# Nanobody recognition of a Bacteroidota oxygenase-domain protein

The target was the ER-bound oxygenase mpaB/mpaB'/Rubber oxygenase catalytic domain-containing protein from Bacteroidota.

Target sequence: MNPLETFVKSDSVVRKIWSDSDNILFIFGACAGEFAQSKSVDWLFFTGKLPKDPIGRLFSTVVYAQQIIFEEKRKAERTLDNMKNIHKNVENERGYAIPNWAYQDVLYMLIAYTISAYELLNQTLSTDEKNEIFDVFRRVGLKMGIENLPTNFAHWEVHRQENLQLNYANSILTNQLFDAYRTHLGNFRFSILLSVQDMLLPKELKNAIGGYRIPNLIGMTKLYKYTKHICPINQLKFYLLPVQYRKMLRNLHRN

Starting nanobody (VHH), numbered sequentially along its chain: QVQLQESGGGLVQAGGSLRLSCAASGFTIRNTPMGWYRQAPGKEREFVAAILRLDTTIYADSVKGRFTISRDNAKNTVYLQMNSLKPEDTAVYYCAAANSETGDLTLYWGQGTQVTVSS

Computed backbone of the complex, before any changes:
């Protein structure tokens, strides 16, 4: 066994994308919009597992995914095995299982928004790069014990589209989750969140997004990306998050 | 005022069937997460079945394949069809709804209906 081997190869596009906190924030923003529309929210709420701070929990989940991506291979696989065993033990104690489609959809949104956030903020990904993104997250899903995963990117695209039709709809809990997001972020930051979602969510999920959007956000973001390493303006993005999340954002920075 | 009223409980022999009903008032059950819990004497209340948005159903392992949850939005009622009943299914069955009356996310509970399965 090679002790220097990382879970994701050092030259992988996945590490390139997930090393930049701007990409991660856009991935997180899109995931928050999709999650609110998922029937998995009903399951979490009904079983009493929906956390008091759902936006903080979602952000921690994305931070945890980054940690797996940059980790040494053996340790990452052991961490994923431990997570699978913890979930299995909880299911055995309670006598019911988290549905496989709920795990699938979390994995699929990470694949989808890794691609679309990067392409929005940077450049078009090649076919080989998209295959690499799918393969990395498929390896995570297999190690977590997620069943019936697609075997290639093209099959994933079909299954993702099918799941968008089967597993998502607006409900009263969707509205309550968006209200919670607004409460934790404040109106201005919530408008930024809605703008990110408008740019990244698939069309099937955009109808749930209501409220004010910041005009020309993509233009402002691209200007920021061209200028951020010339001056210390990139430190200001920490103040776009509420104080309680700023430590997590600092931990995401990998230059 | 949110209310849940269960009915359909009773005494049945092992292998038999019962159908529980839960009539909801004060809110619409459409795409509201609803379900059933049960509590045997001396035990904690345990999950049985739920019906989620898009009528997705989830079951406890102990009842999967034997129980079927459904709802009738026009009658504002949720049903639990219980087949192949076992003495271990003996409990008070409670209807539960995941709804917010004043903005709080809480489970609302019915009064319960007794199910007794004799051997």
């Amino acid at each position: 066994m090679n002790p220097l081997e990382t879970f994701v190869k050092s030259d992988s596009v996945v590490r390139k994308i997930w090393s930049d906190s701007d990409n991660i924030l856009f991935i997180f923003g899109a995931c928050a919009g999709e999650f609110a529309q998922s029937k998995s929210v009903d399951w979490l709420f009904f079983t009493g597992k929906l956390p008091k701070d759902p936006i903080g929990r979602l952000f921690s989940t994305v931070v945890y995914a980054q940690q797996i991506i940059f980790e040494e291979k053996r340790k990452a696989e052991r961490t994923l095995d431990n997570m699978k065993n913890i979930h299995k033990n909880v299911e055995n104690e309670r006598g019911y299982a988290i549905p496989n489609w709920a795990y699938q959809d979390v994995l699929y949104m990470l694949i989808a928004y890794t691609i679309s956030a990067y392409e929005l903020l940077n450049q078009t990904l090649s076919t080989d790069e998209k295959n690499e993104i799918f393969d990395v997250f498929r390896r995570v899903g297999l190690k977590m014990g997620i069943e019936n995963l697609p075997t290639n990117f093209a099959h994933w695209e079909v299954h993702r589209q099918e799941n968008l039709q089967l597993n998502y709809a607006n409900s009263i809990l969707t509205n309550q989750l968006f209200d919670a997001y607004r409460t934790h972020l404040g109106n201005f930051r919530f408008s930024i969140l809605l703008s990110v979602q408008d740019m990244l969510l698939p069309k099937e999920l955009k109808n749930a997004i209501g409220g004010y959007r910041i005009p020309n956000l993509i233009g402002m973001t691209k200007l920021y990306k061209y200028t951020k390493h010339i001056c210390p303006i990139n430190q200001l993005k920490f103040y776009l998050l509420p104080v309680q999340y700023r430590k997590m954002l600092r931990n995401l920075h990998r230059n | 005022q949110v209310q849940l009223q269960e009915s359909g409980g009773g005494l049945v022999q092992a292998g038999g069937s019962l159908r529980l009903s839960c009539a909801a008032s004060g809110f619409t059950i459409r795409n509201t997460p609803m379900g059933w819990y049960r509590q045997a004497p001396g035990k904690e209340r345990e999950f049985v079945a739920a019906i989620l948005r898009l009528d997705t159903t989830i079951y406890a392992d102990s009842v999967k394949g034997r129980f079927t949850i459904s709802r009738d939005n026009a009658k504002n009622t949720v049903y639990l069809q219980m087949n192949s009943l076992k003495p271990e299914d003996t409990a008070v069955y409670y209807c539960a709804a995941a709804n917010s009356e004043t903005g709080d996310l809480t489970l609302y509970w019915g009064q319960g209906t007794q199910v007794t399965v004799s051997s």

All structures and changes in binding described here were computational predictions, and none was checked by experiment.

## CDR2 and the surface around target Trp43 and Phe46

The first step applied p.Leu52Tyr + p.Thr56Tyr + p.Ala96Ser to the starting nanobody, which served as the baseline. In CDR2, Leu52 had rested against target Asp42 and Trp43, and Thr56 had hydrogen-bonded to target Lys39; in CDR3, Ala96 had grazed target Phe46. By the model, the variant was far less likely to bind. It had no reliable pose from which to read new contacts. Two tyrosines may have crowded CDR2, but their effects could not be separated from that of the serine.

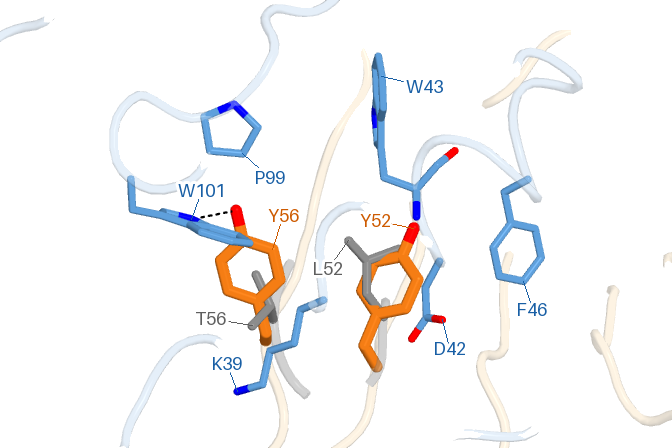
Binder p.Leu52Tyr + p.Thr56Tyr, with old side chains in gray, new ones in orange, and target residues including Lys39, Asp42 and Trp43 in blue. In every panel, a dashed line is a polar contact in that particular model; the text goes by what most predictions agree on, which may be fewer bonds.

The next step was p.Ala50Phe + p.Ala96Gly + p.Ser100Met. Binder Ala50 had sat against target Phe46, which Ala96 only brushed, while Ser100 had lightly touched target Ile172 and Gln176. Binding became much less likely in the model, and no dependable complex emerged. A phenyl ring in place of the Ala50 methyl group could have taken space needed by the target's own ring, although either accompanying substitution might have contributed.

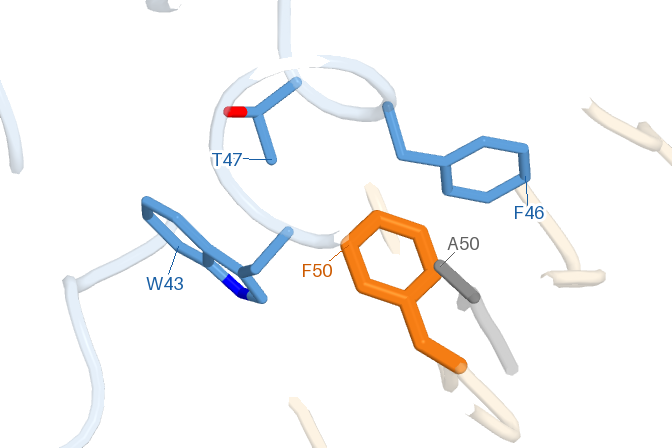
Binder p.Ala50Phe beside target Trp43, Phe46 and Thr47.

In CDR3, p.Ala98Phe alone replaced a methyl group that had lain against target Phe45. The model rated this nanobody far less likely to bind and could not place it with confidence. Neighbouring aromatic rings can pair favorably when they have room to align, and this position probably lacked that room.

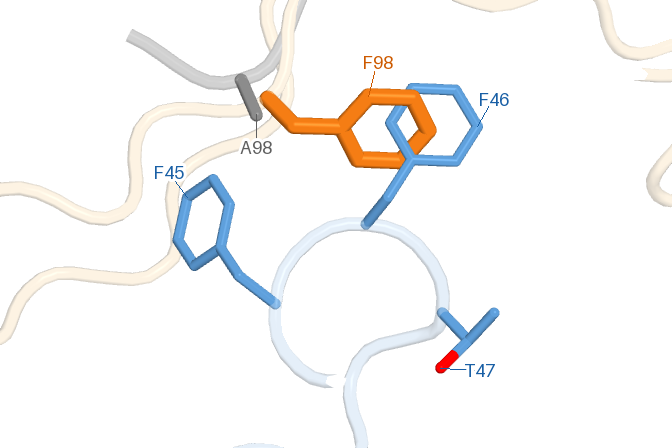
Binder p.Ala98Phe overlaid on the baseline pose, with target Phe45, Phe46 and Thr47.

With p.Leu54Phe + p.Ala96Ile, two hydrophobic side chains grew. Binder Leu54 had lain along the target's Asn167, Tyr168 and Ala169, and Ala96 at the edge of target Phe46. The pair left the nanobody much less likely to bind, by the model. No trustworthy pose was obtained; excess bulk at either site was a plausible cause.

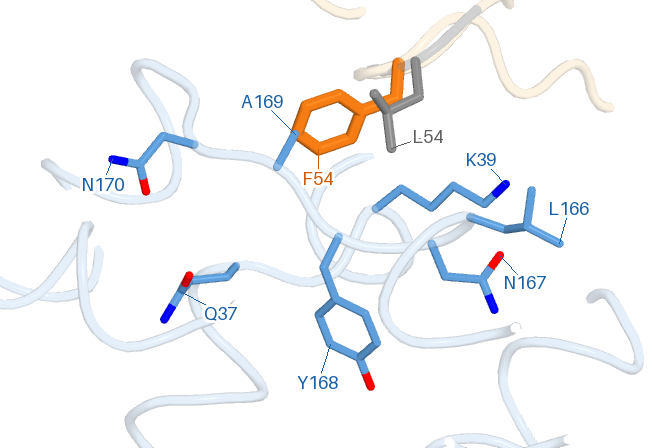
Binder p.Leu54Phe overlaid on the baseline pose, near target Asn167, Tyr168 and Ala169.

The combination p.Met34Ile + p.Gly35Leu + p.Ile58Phe spanned two loops. Met34 and Gly35 of CDR1 had made only glancing contact with target Phe46, whereas Ile58 of CDR2 had leaned on target Trp43. Predicted binding was far less likely, and the arrangement of the chains was uncertain. Leucine may not have fitted where glycine had required no side-chain space, but the step did not isolate that substitution.

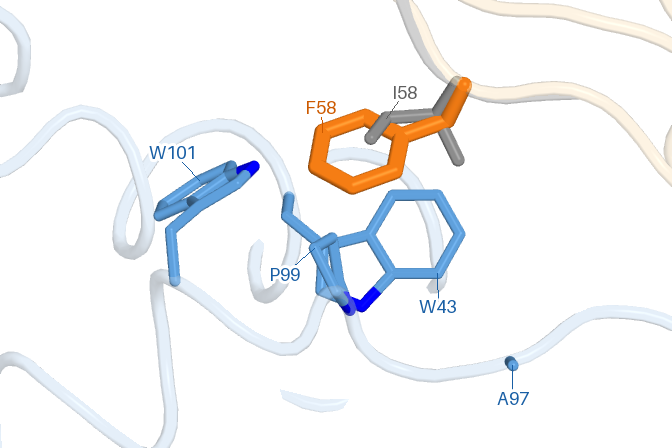
Binder p.Ile58Phe superimposed on the baseline pose, with target Trp43, Ala97, Pro99 and Trp101.

Next came p.Ile58Trp + p.Ala96Trp + p.Leu105Val. Binder Ile58 had met target Trp43, Ala96 had skimmed target Phe46, and Leu105 had contacted target Phe45 and Gln176. This variant was much less likely to bind according to the model, which offered no credible geometry for it. The two indole rings might have been too large, or the shorter valine might have withdrawn useful packing from target Phe45.

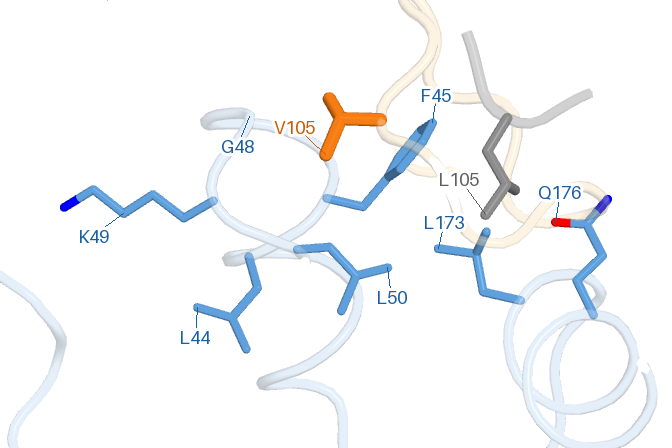
Binder p.Leu105Val superimposed on the baseline pose, near target Phe45, Leu50, Leu173 and Gln176.

## The target loop around Ala169

The substitution p.Leu54Ile exchanged the binder leucine lying against target Asn167, Tyr168 and Ala169 for its isomer. By the model, the nanobody became less likely to bind. Ile54 packed against the same target residues, so the contacts did not explain the difference.

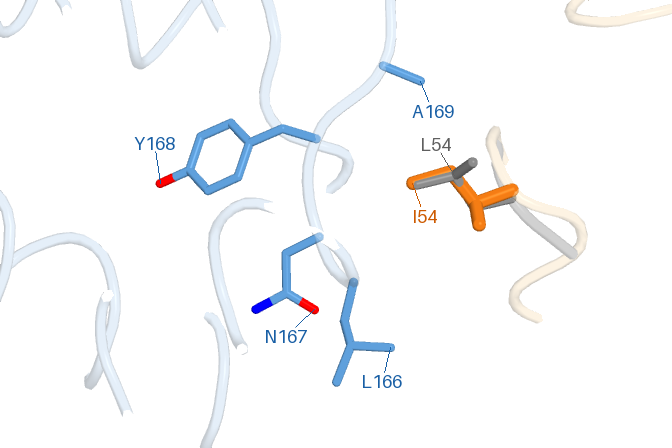
Binder p.Leu54Ile with target Leu166, Asn167, Tyr168 and Ala169.

At the adjacent position, the step was p.Arg53Tyr. Binder Arg53 had formed a salt bridge with target Asp42 and hydrogen-bonded to it through its own backbone. It had also made hydrogen bonds to target Ser171 and Thr174 and to the target backbone at Gln37 and Ala169, while lying against Ser38 and Lys39. The tyrosine variant was far less likely to bind in the model and had no convincing pose. Arginine's guanidinium group carries a positive charge and donates hydrogen bonds in several directions, a role that a neutral phenol presumably could not fill.

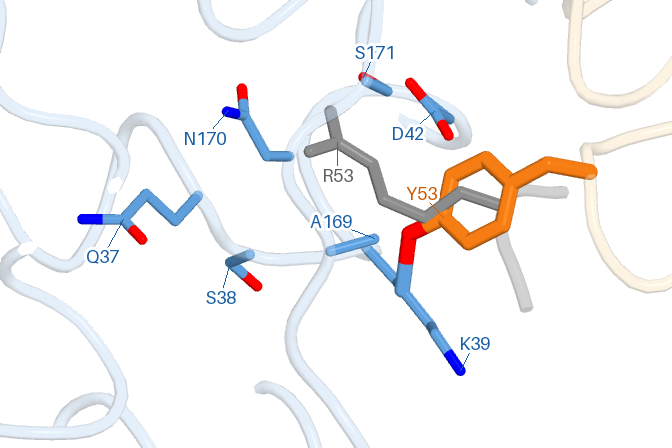
Binder p.Arg53Tyr among target residues including Gln37, Lys39, Asp42, Ala169 and Ser171.

In CDR1, p.Asn31Gly removed a side chain from a residue that had scarcely reached target Asn170 and Ser171. The model judged binding much less likely and gave no reliable complex. Such faint contacts did not account for so large an effect. One possibility was that glycine loosened the loop leading to binder Pro33, which sat against target Asp42, Phe46 and Leu173.

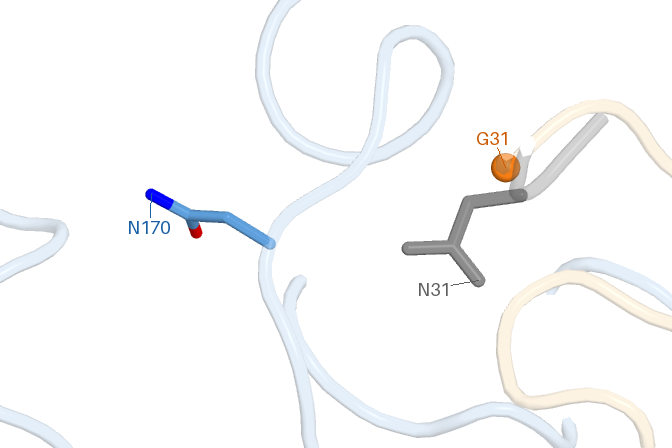
Binder p.Asn31Gly overlaid on the baseline pose, with target Asn170.

Back in CDR2, p.Leu54Gly took away the side chain that had covered target Asn167, Tyr168 and Ala169. The result was a nanobody far less likely to bind, by the model, with no well-defined placement. Lost packing may have mattered, as may the extra backbone freedom immediately beside binder Arg53. The starting sequence remained the baseline.

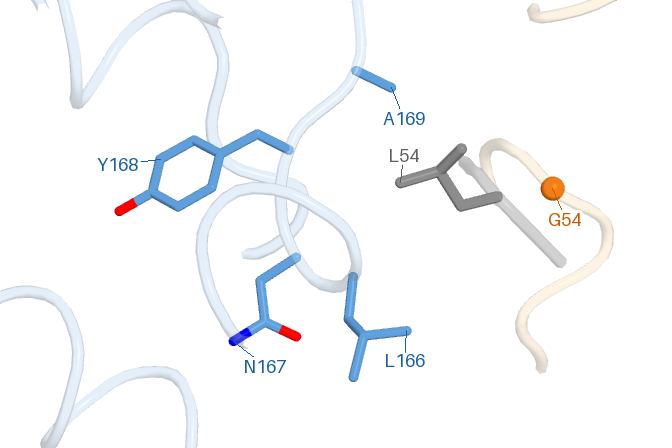
Binder p.Leu54Gly alongside the target segment from Leu166 to Ala169.

## CDR3 and the surface around target Phe45 and Gln176

The step p.Ile58Val + p.Leu105Phe shortened the binder residue resting on target Trp43 and put a ring in place of the leucine touching target Phe45 and Gln176. This variant was more likely to bind, by the model, and became the baseline. Val58 still met target Trp43, while Phe105 kept the leucine's partners and also reached target Leu50. Elsewhere, binder Ser100 gained a backbone hydrogen bond to target Gln176, and Arg53 lost its packing against target Ser171. Broader hydrophobic coverage by the ring was a reasonable explanation, although neither substitution was tested alone.

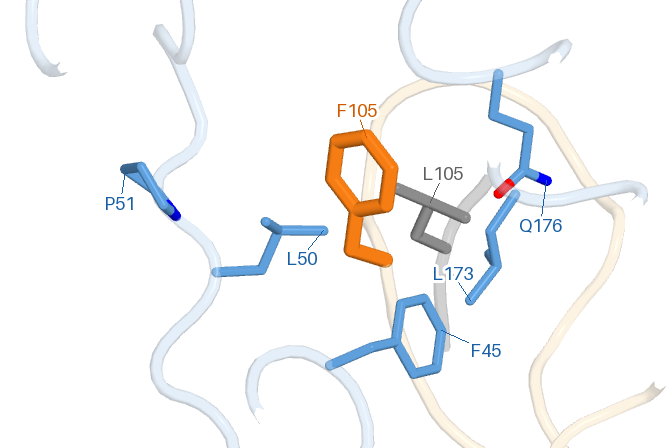
Binder p.Leu105Phe with target Phe45, Leu50, Pro51, Leu173 and Gln176.

On this baseline, p.Leu107Phe altered a CDR3 leucine that had touched both Phe45 and Phe46 of the target. Binding was much less likely, the model indicated, and no pose could be trusted. The rigid ring may have been hard to accommodate in this particular sequence, but there were no contacts to show why.

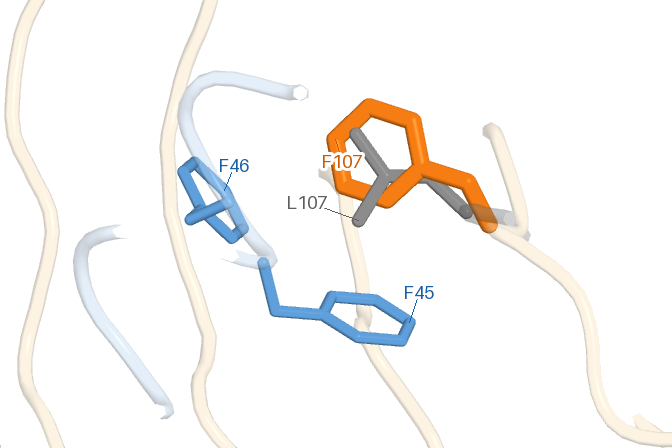
Binder p.Leu107Phe overlaid on the baseline pose, with target Phe45 and Phe46.

The following step combined p.Leu54Val + p.Glu101Leu + p.Leu107Phe. In the baseline, Leu54 had lain along target Asn167 to Ala169, the backbone of Glu101 had hydrogen-bonded to target Gln176, and Leu107 had met target Phe45 and Phe46. Together the substitutions made the nanobody more likely to bind in the model, and all three were carried forward.

Val54 only skimmed target Lys39 and Leu166 to Ala169, Leu101 had no persistent target contact, and Phe107 lay against the same two rings as the leucine. Binder Ala98 gained packing against target Ile172, and Pro33 regained it against target Phe46. Meanwhile, binder Ala96 lost its contact with that ring, and Ser100 lost its hydrogen bond to target Gln176. Since p.Leu107Phe alone had gone the opposite way, its effect appeared to depend on one or both companions. A resettling of CDR3 was conceivable, but the contacts did not establish the cause.

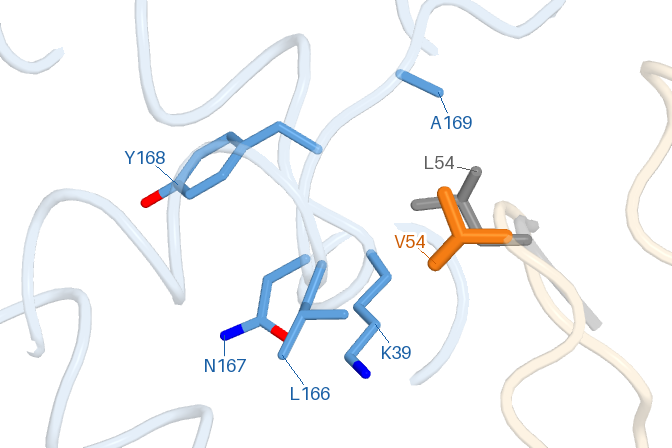
Binder p.Leu54Val with target Lys39 and Leu166 to Ala169.

The substitution p.Ala98Pro changed a CDR3 alanine that by then touched target Phe45, Ile172 and Leu173. The model found the proline variant more likely to bind, and it became the baseline. Pro98 kept the same partners, while binder Phe105 lost a contact with target Ala180, so new partners did not explain the gain. Proline may have restrained the loop in a suitable shape, its compact ring fitting where phenylalanine apparently had not.

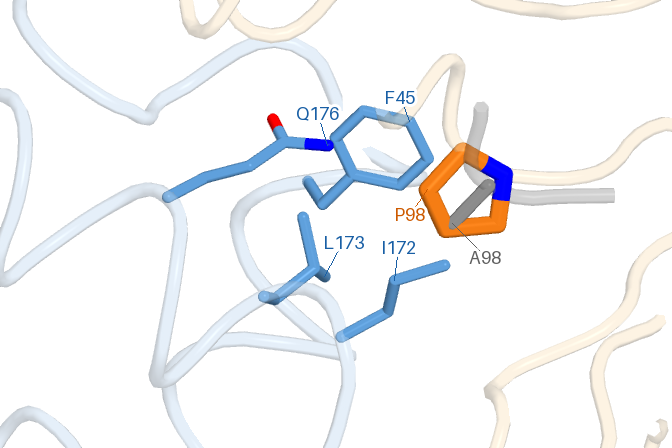
Binder p.Ala98Pro with target Phe45, Ile172, Leu173 and Gln176.

## The interface as a whole

The highest-ranked design carried p.Leu54Val + p.Ile58Val + p.Ala98Pro + p.Glu101Leu + p.Leu105Phe + p.Leu107Phe. By the model, it was far more likely to bind than the starting nanobody, and its interface was predicted with confidence.

Final sequence: QVQLQESGGGLVQAGGSLRLSCAASGFTIRNTPMGWYRQAPGKEREFVAAILRVDTTVYADSVKGRFTISRDNAKNTVYLQMNSLKPEDTAVYYCAAPNSLTGDFTFYWGQGTQVTVSS

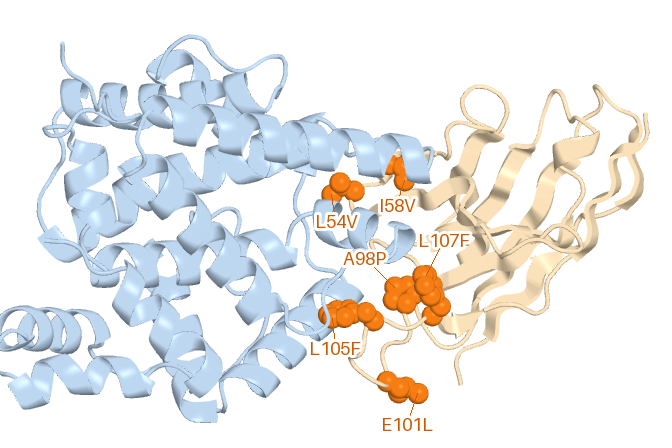
The whole final complex, with the target in pale blue, the binder in pale orange, and side chains that differ from the start as orange spheres.

The predictions favored a binder that surrounded the target's Phe45 and Phe46 with hydrophobic groups of well-matched size. Compact Pro98 and aromatic Phe105 met target Phe45 and extended to target Ile172 and Leu173, and to Leu50, Gln176 and Leu177, respectively. Small Ala50 and framework Tyr37 and Phe47 met target Phe46, with Tyr37 also hydrogen-bonding to its backbone. Binder position 107 bridged both rings, although phenylalanine was favored there only in the company of Val54 and Leu101.

Beside this patch, the model preferred arginine at binder position 53, paired with target Asp42 within a network of hydrogen bonds. Aliphatic Leu52 and Val58 covered target Trp43, while Thr56 and the backbones of Asp61 and Asn99 supplied hydrogen bonds to target Lys39, Gly95 and Gln176, respectively.

The clearest things to avoid in the binder, according to the predictions, were tyrosine at 53, phenylalanine at 98, glycine at 31 or 54 and, less severely, isoleucine at 54. Larger side chains at 35, 50, 52, 54, 56, 58 and 96 appeared only in unfavorable combinations, which made them grounds for caution without showing that each was harmful alone.